# Designing a minibinder against a psyllid dehydrogenase-like protein

A tyrosine on a strand of the target offers a binder both an aromatic ring to lean on and a backbone to pair with. It belongs to 11-beta-hydroxysteroid dehydrogenase-like 2 from Psyllidae, approached here with a 70-residue minibinder.

Target sequence: MNFTGKVILVTGASSGIGAATALHLAKLDAKLAITGRNVEQLNKVSESCQSVSKNKPLVIQADLTSEEDTKRIIDTVVKHYQKLNVLVNNAGMLLVLSMSNHGYLHIYARIDLFNI

Starting binder: MSELTEEELYEIVLSLLIELKKEYPNNRFLVEMFSDDKDDNIIGKFEGSAKEVLKKVSEDYEEFLKKKKQ

Backbone model:
Amino acid sequence: MNFTGKVILVTGASSGIGAATALHLAKLDAKLAITGRNVEQLNKVSESCQSVSKNKPLVIQADLTSEEDTKRIIDTVVKHYQKLNVLVNNAGMLLVLSMSNHGYLHIYARIDLFNI
Amino acid sequence: MSELTEEELYEIVLSLLIELKKEYPNNRFLVEMFSDDKDDNIIGKFEGSAKEVLKKVSEDYEEFLKKKKQ
Repeated sequence: MNFTGKVILVTGASSGIGAATALHLAKLDAKLAITGRNVEQLNKVSESCQSVSKNKPLVIQADLTSEEDTKRIIDTVVKHYQKLNVLVNNAGMLLVLSMSNHGYLHIYARIDLFNI
Repeated sequence: MSELTEEELYEIVLSLLIELKKEYPNNRFLVEMFSDDKDDNIIGKFEGSAKEVLKKVSEDYEEFLKKKKQ
């Protein structure tokens, strides 16, 4: 079982549950995008993912409470990978992305993780 | 551009939930699946524990497959 050829975006990926999720999916050969506020921590997570996978994660520093940044995240992922299949939303306060506003996300999933 | 089918989306979501359940068996999940082909752009919305959501999505996929067969 693996995610070869699948594009997965993980929010809140710089530490904790989000970082562990990104690493686990990297082991399963997913094409990852990881996002959060702390670019230095995201780069460390990216290095960990590269140690277990040939795929280099796309690192996106962003303010997940900003509507402008949430649009930029999706545009960046699609520009880089040409698609987005699943959003794993671990960040808590992530603005809801309007996938139809981009005109190129026709079929996809969102998985929200709650720790409370 | 690769086109993802609803069947493929179900398979990706189920596989991902199986892996997330291993790592986060006590977390609560909300899963939403979307398609432009639907009247309201929603294939399904599922909430619960990892075990509950996995069961709900699996049952919905079985129903989807029944409708595809003759």

Every structure and outcome here comes from a computational model judging predicted interfaces, with nothing measured.

The binder's strand and adjoining loop pair with the target backbone from H106 to F114, passing that tyrosine, Y108. The binder's helix covers a nonpolar patch including target F3, L25, V86 and I111. Each variant changes the baseline, meaning the best binder so far.

## E to Q at position 23 and F to M at position 34

Binder E23, in the helix, rests against target H24, while strand residue F34 packs and pairs with target Y108. The variant ranks about level with the baseline, which stays. Both replacements keep those contacts, suggesting some tolerance for side chains of similar reach.

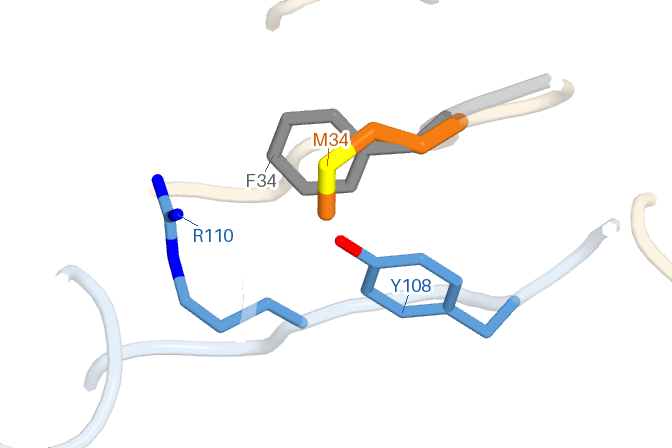
F to M at position 34 near target Y108 and R110, with the old side chain gray, the new one orange and target residues blue. Dashes in these pictures mark polar contacts in a single prediction; only those that persist from model to model count as bonds in the text.

## F to Y at position 29

On the binder strand, F29 contacts target I111 and L113. Adding a hydroxyl leaves the prediction essentially unchanged, so F29 stays. The tyrosine touches only target L113, and contacts gained elsewhere may offset those lost.

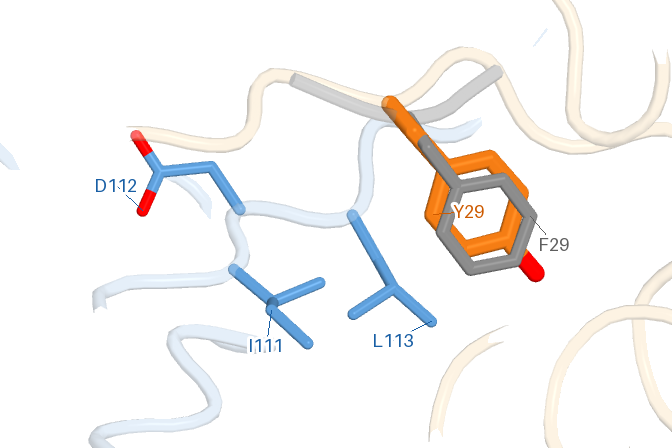
F to Y at position 29, beside target I111, D112 and L113.

## L to F at position 16 and V to S at position 31

Binder L16 reaches from the helix to target F3, L25, V86 and I111, and strand residue V31 also meets target I111. This pair underperforms badly in silico, and the binder cannot be placed reliably. The ring may crowd the patch while serine removes nonpolar surface, but their effects cannot be separated.

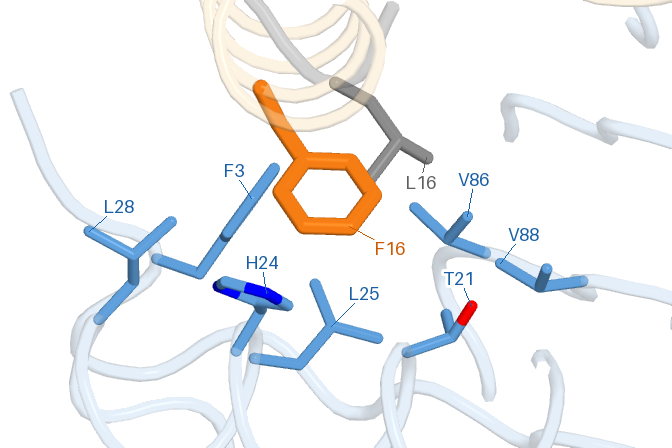
L to F at position 16, among target F3, L25, V86 and V88.

## N to A at position 27

Binder N27, in a loop, hydrogen-bonds to the backbone of target F114. Alanine is predicted to boost binding and joins the baseline. It only grazes target F114, N115 and I116, and binder L20 loses target I111, so the contacts do not explain the gain.

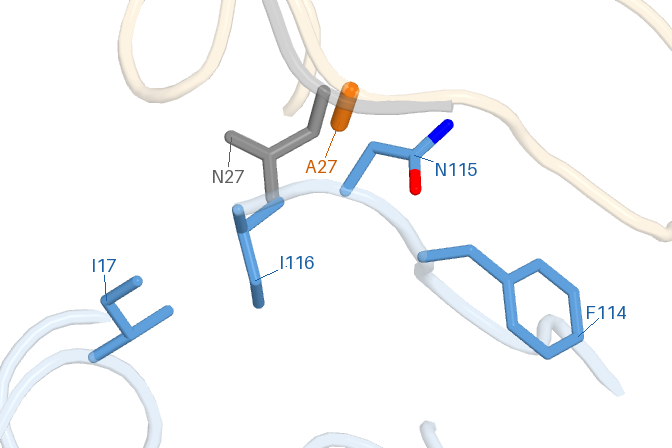
N to A at position 27, near target F114, N115 and I116.

## L to Y at position 9

From the helix, binder L9 lies against target I107 and Y108. The modelled interface deteriorates sharply. Tyrosine contacts target Y108 and bonds to its backbone, but the pose shifts and binder L16 loses target F3 and V86. Accommodating the ring probably displaces the helix, costing more than a hydrogen bond repays.

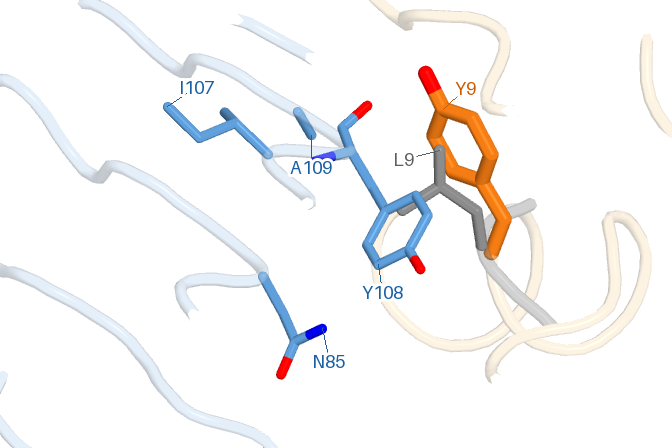
L to Y at position 9, beside target I107 and Y108.

## E to N at position 3

Binder E3, in the opening loop, touches target H106. The variant ranks lower. Asparagine keeps that contact, although binder L16 loses target V86 amid other rearrangements. A longer, acidic side chain may suit the histidine better.

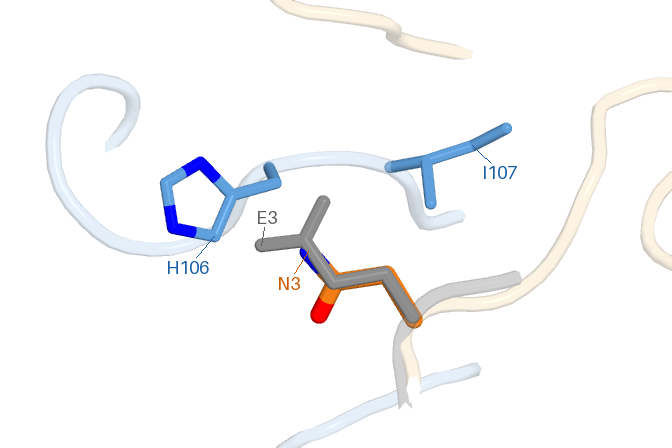
E to N at position 3, near target H106 and I107.

## L to M at position 16

Binder L16 sits among target F3, L25, V86 and I111. Methionine comes out behind in the prediction. It keeps these partners and adds target I8, while binder L17 loses target I111. Leucine's shape seems to matter more than extra reach.

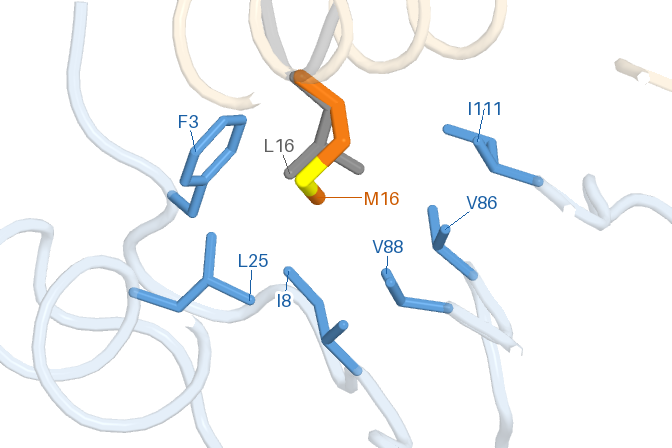
L to M at position 16, among target F3, I8, L25 and I111.

## L to F at position 9 and F to Y at position 34

Binder L9 and F34 both touch target Y108, with L9 also meeting target I107. The variant ranks far lower. In a different pose, F9 meets target L105 and Y34 pairs with target Y104. The strand alignment has apparently slipped, and either change could be responsible.

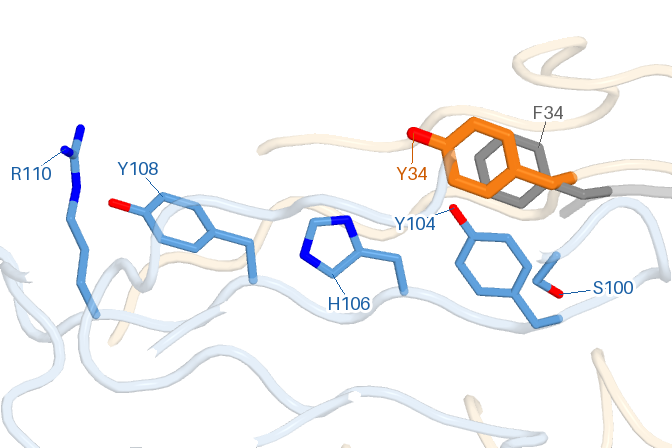
F to Y at position 34, with target Y104, H106 and Y108.

## S to T at position 35 and D to S at position 36

At the binder strand's end, S35 now only brushes target H106 and I107. Loop residue D36 holds target H106 through packing, backbone pairing and a side-chain hydrogen bond. Together the changes are predicted to diminish binding. T35 remains peripheral, while the S36 side chain bonds to the histidine's backbone instead of its ring, perhaps a poorer substitute.

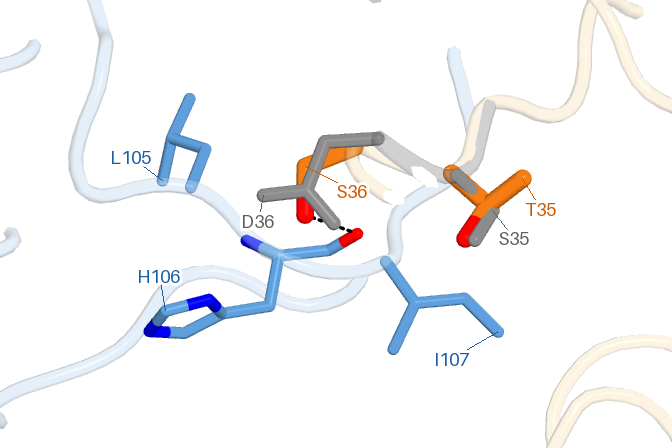
S to T at position 35 and D to S at position 36, near target H106 and I107.

## E to M at position 19

In this baseline, binder helix residue E19 leans on target L28. Methionine falls far behind in the prediction. It contacts target H24 instead, and binder Y24 loses its hydrogen bonds to target I17 and T21. Removing the charge may disturb how this end of the helix sits.

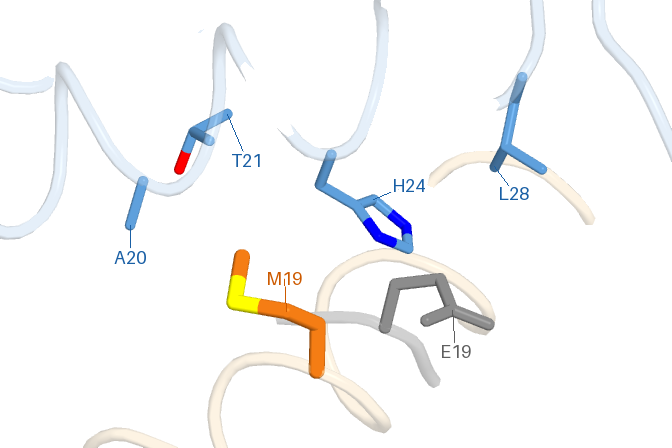
E to M at position 19, near target T21, H24 and L28.

## I to A at position 12

Binder I12, on the helix, presses against target K6. The modelled interface deteriorates. Alanine merely skims target F3 and is probably too short to cover the lysine's nonpolar stem.

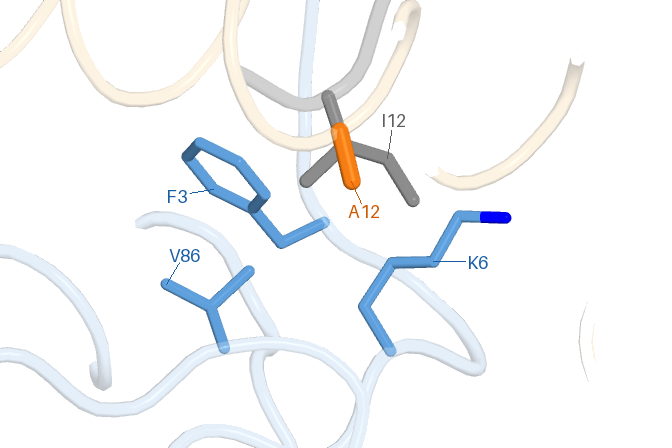
I to A at position 12, with target F3, K6 and V86.

## M to K at position 33 and F to L at position 34

Binder strand residue M33 lightly touches target Y108 and A109, beside F34's pairing with target Y108. The variant underperforms severely in silico. No dependable pose emerges, so contacts offer no explanation. The added charge, the lost ring or both might unsettle the strand.

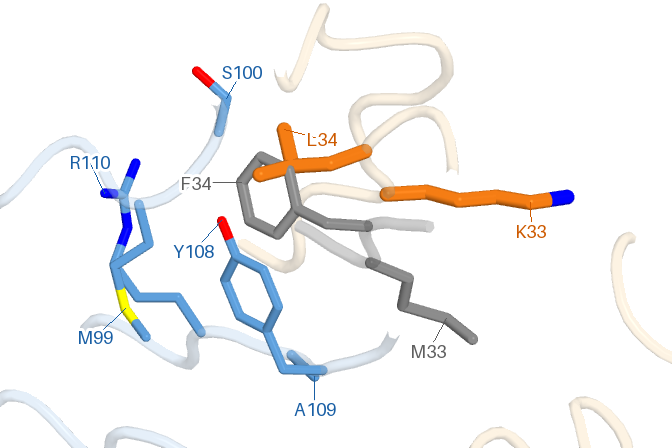
M to K at position 33 and F to L at position 34, laid onto the earlier pose near target Y108 and A109.

## L to I at position 16

Binder L16 covers the patch formed by target F3, L25, V86 and I111. Its isomer ranks lower. Those contacts persist, but binder L17 loses target I111 and binder Y24 loses its bond to target T21. As with methionine, being nonpolar seems insufficient without the matching shape.

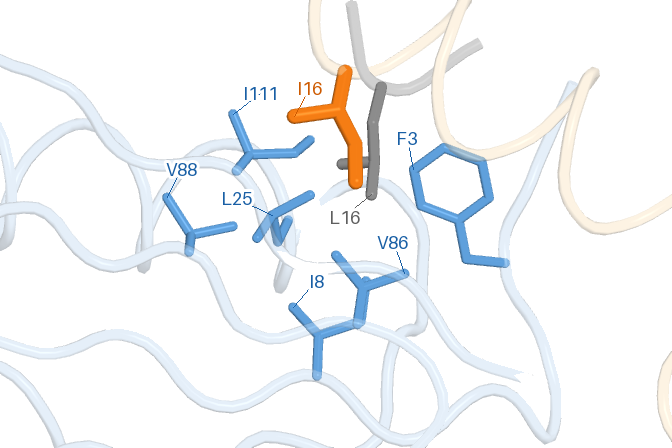
L to I at position 16, among target F3, L25, V86 and I111.

## V to W at position 31

Binder V31 sits against target I111 across the paired strands. Tryptophan is predicted to diminish binding. It leaves that partner and scarcely reaches target R110. Despite contacts gained elsewhere, the large ring probably cannot fit where valine does.

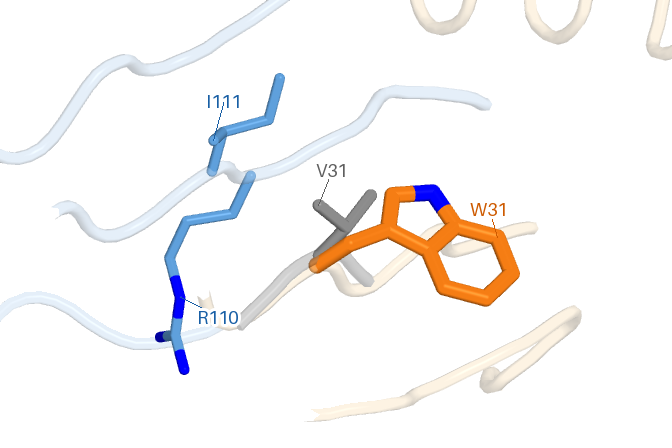
V to W at position 31, beside target R110 and I111.

## D to M at position 36

Binder D36 bonds to both the backbone and ring of target H106. This variant underperforms in silico. Methionine preserves packing and backbone pairing but loses the bond to the ring. Together with the serine variant, this suggests that the bond matters.

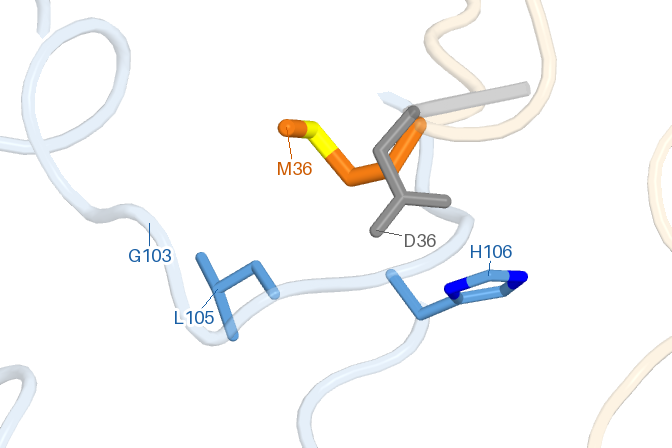
D to M at position 36, near target L105 and H106.

## L to E at position 9 and N to F at position 41

Binder L9 contacts target I107 and Y108, while loop residue N41 grazes target S100. The pair ranks much lower. E9 retains only target Y108, and F41 finds no stable partner. Placing charge against nonpolar surface is a plausible cost, though neither change is tested alone.

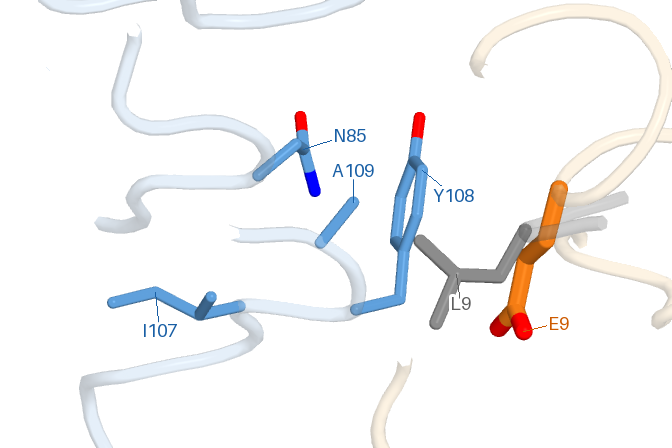
L to E at position 9, beside target I107 and Y108.

## E to K at position 3 and D to Q at position 36

The binder's acidic E3 and D36 both contact target H106. With both replaced, the modelled interface deteriorates greatly. Q36 meets target Y108, K3 brushes it, and the helix loses several nonpolar contacts. The acids may jointly help position the binder at the histidine.

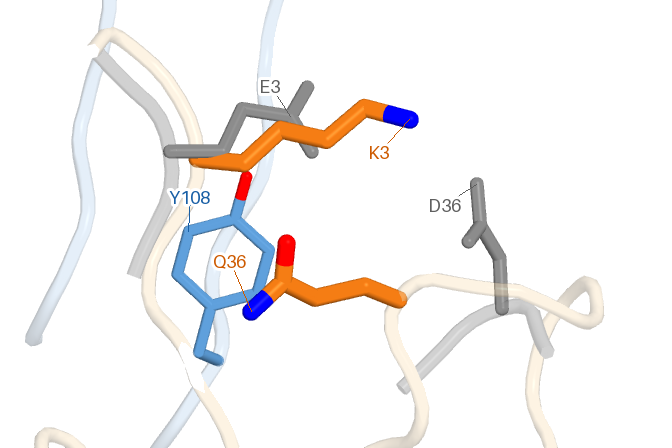
E to K at position 3 and D to Q at position 36 near target Y108, with the old binder laid onto the new pose.

## F to Y at position 29, with A27 present

Binder F29 still touches target I111 and L113. This time tyrosine outperforms the baseline in silico and is carried forward. It again keeps only target L113, but binder L20 gains target V88 and I111. The nearby alanine may allow different packing, showing why a change's value can depend on its background.

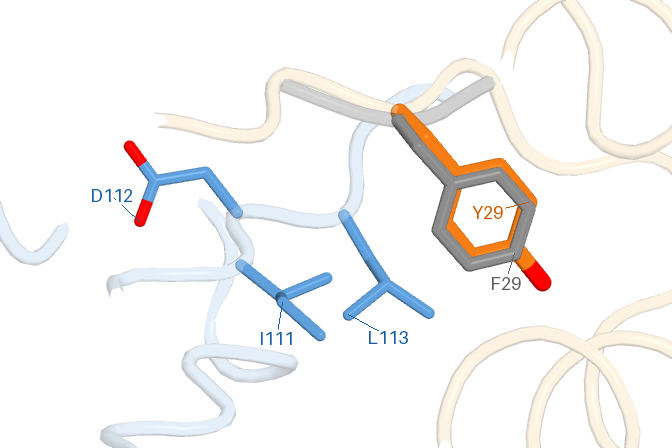
F to Y at position 29, with target I111, D112 and L113.

## S to D at position 15 and Y to F at position 24

Binder helix residue S15 touches target F3. Loop residue Y24 now contacts target I17, N90, L113 and I116, hydrogen-bonding to target N90 and the G18 backbone. The pair comes out ahead in the prediction and is kept. D15 touches target M1 and F3, F24 retains target I17 and L113, and binder E23 gains a hydrogen bond to target H24. The hydroxyl appears dispensable here, but neither change can be credited alone.

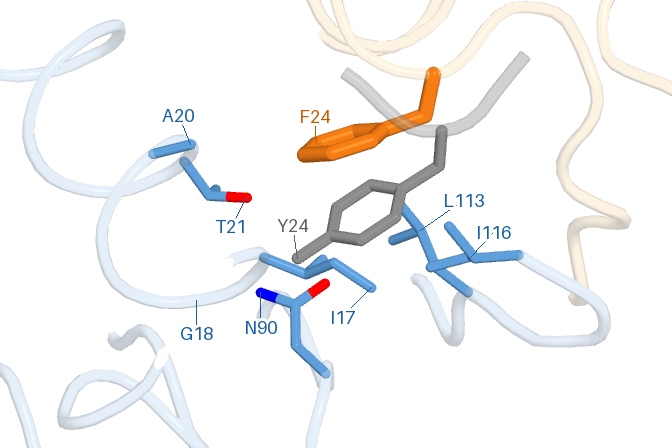
Y to F at position 24, among target I17, N90, L113 and I116.

## What this target wants from a binder

The best design ranks far higher than the start and has a confidently predicted interface. It carries S to D at position 15, Y to F at position 24, N to A at position 27 and F to Y at position 29.

Final binder: MSELTEEELYEIVLDLLIELKKEFPNARYLVEMFSDDKDDNIIGKFEGSAKEVLKKVSEDYEEFLKKKKQ

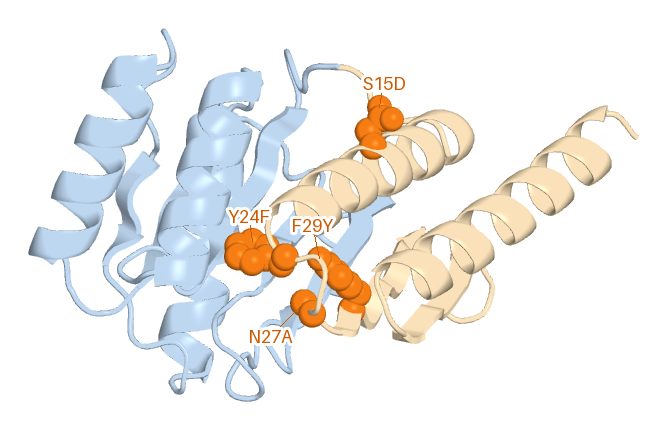
The whole final complex, with the target pale blue, the binder pale orange and side chains that differ from the start as orange spheres.

The predictions favor backbone pairing from binder positions 28, 30, 32, 34 and 36, supported by well-fitted nonpolar side chains. These are leucines at 9 and 16, isoleucine at 12 and compact valine at 31. Phenylalanine at 34 covers target Y108, although methionine appears tolerated.

Around this core, they favor acidic residues at binder positions 3 and 36, facing target H106, and glutamate at 19. Alanine suits 27, tyrosine suits 29 once that alanine is present, and aspartate at 15 with phenylalanine at 24 is favored as a pair.

They argue against rings or charge at binder position 9, reshaping 16, shrinking 12, placing a bulky ring at 31 and giving up the bond to the ring of target H106.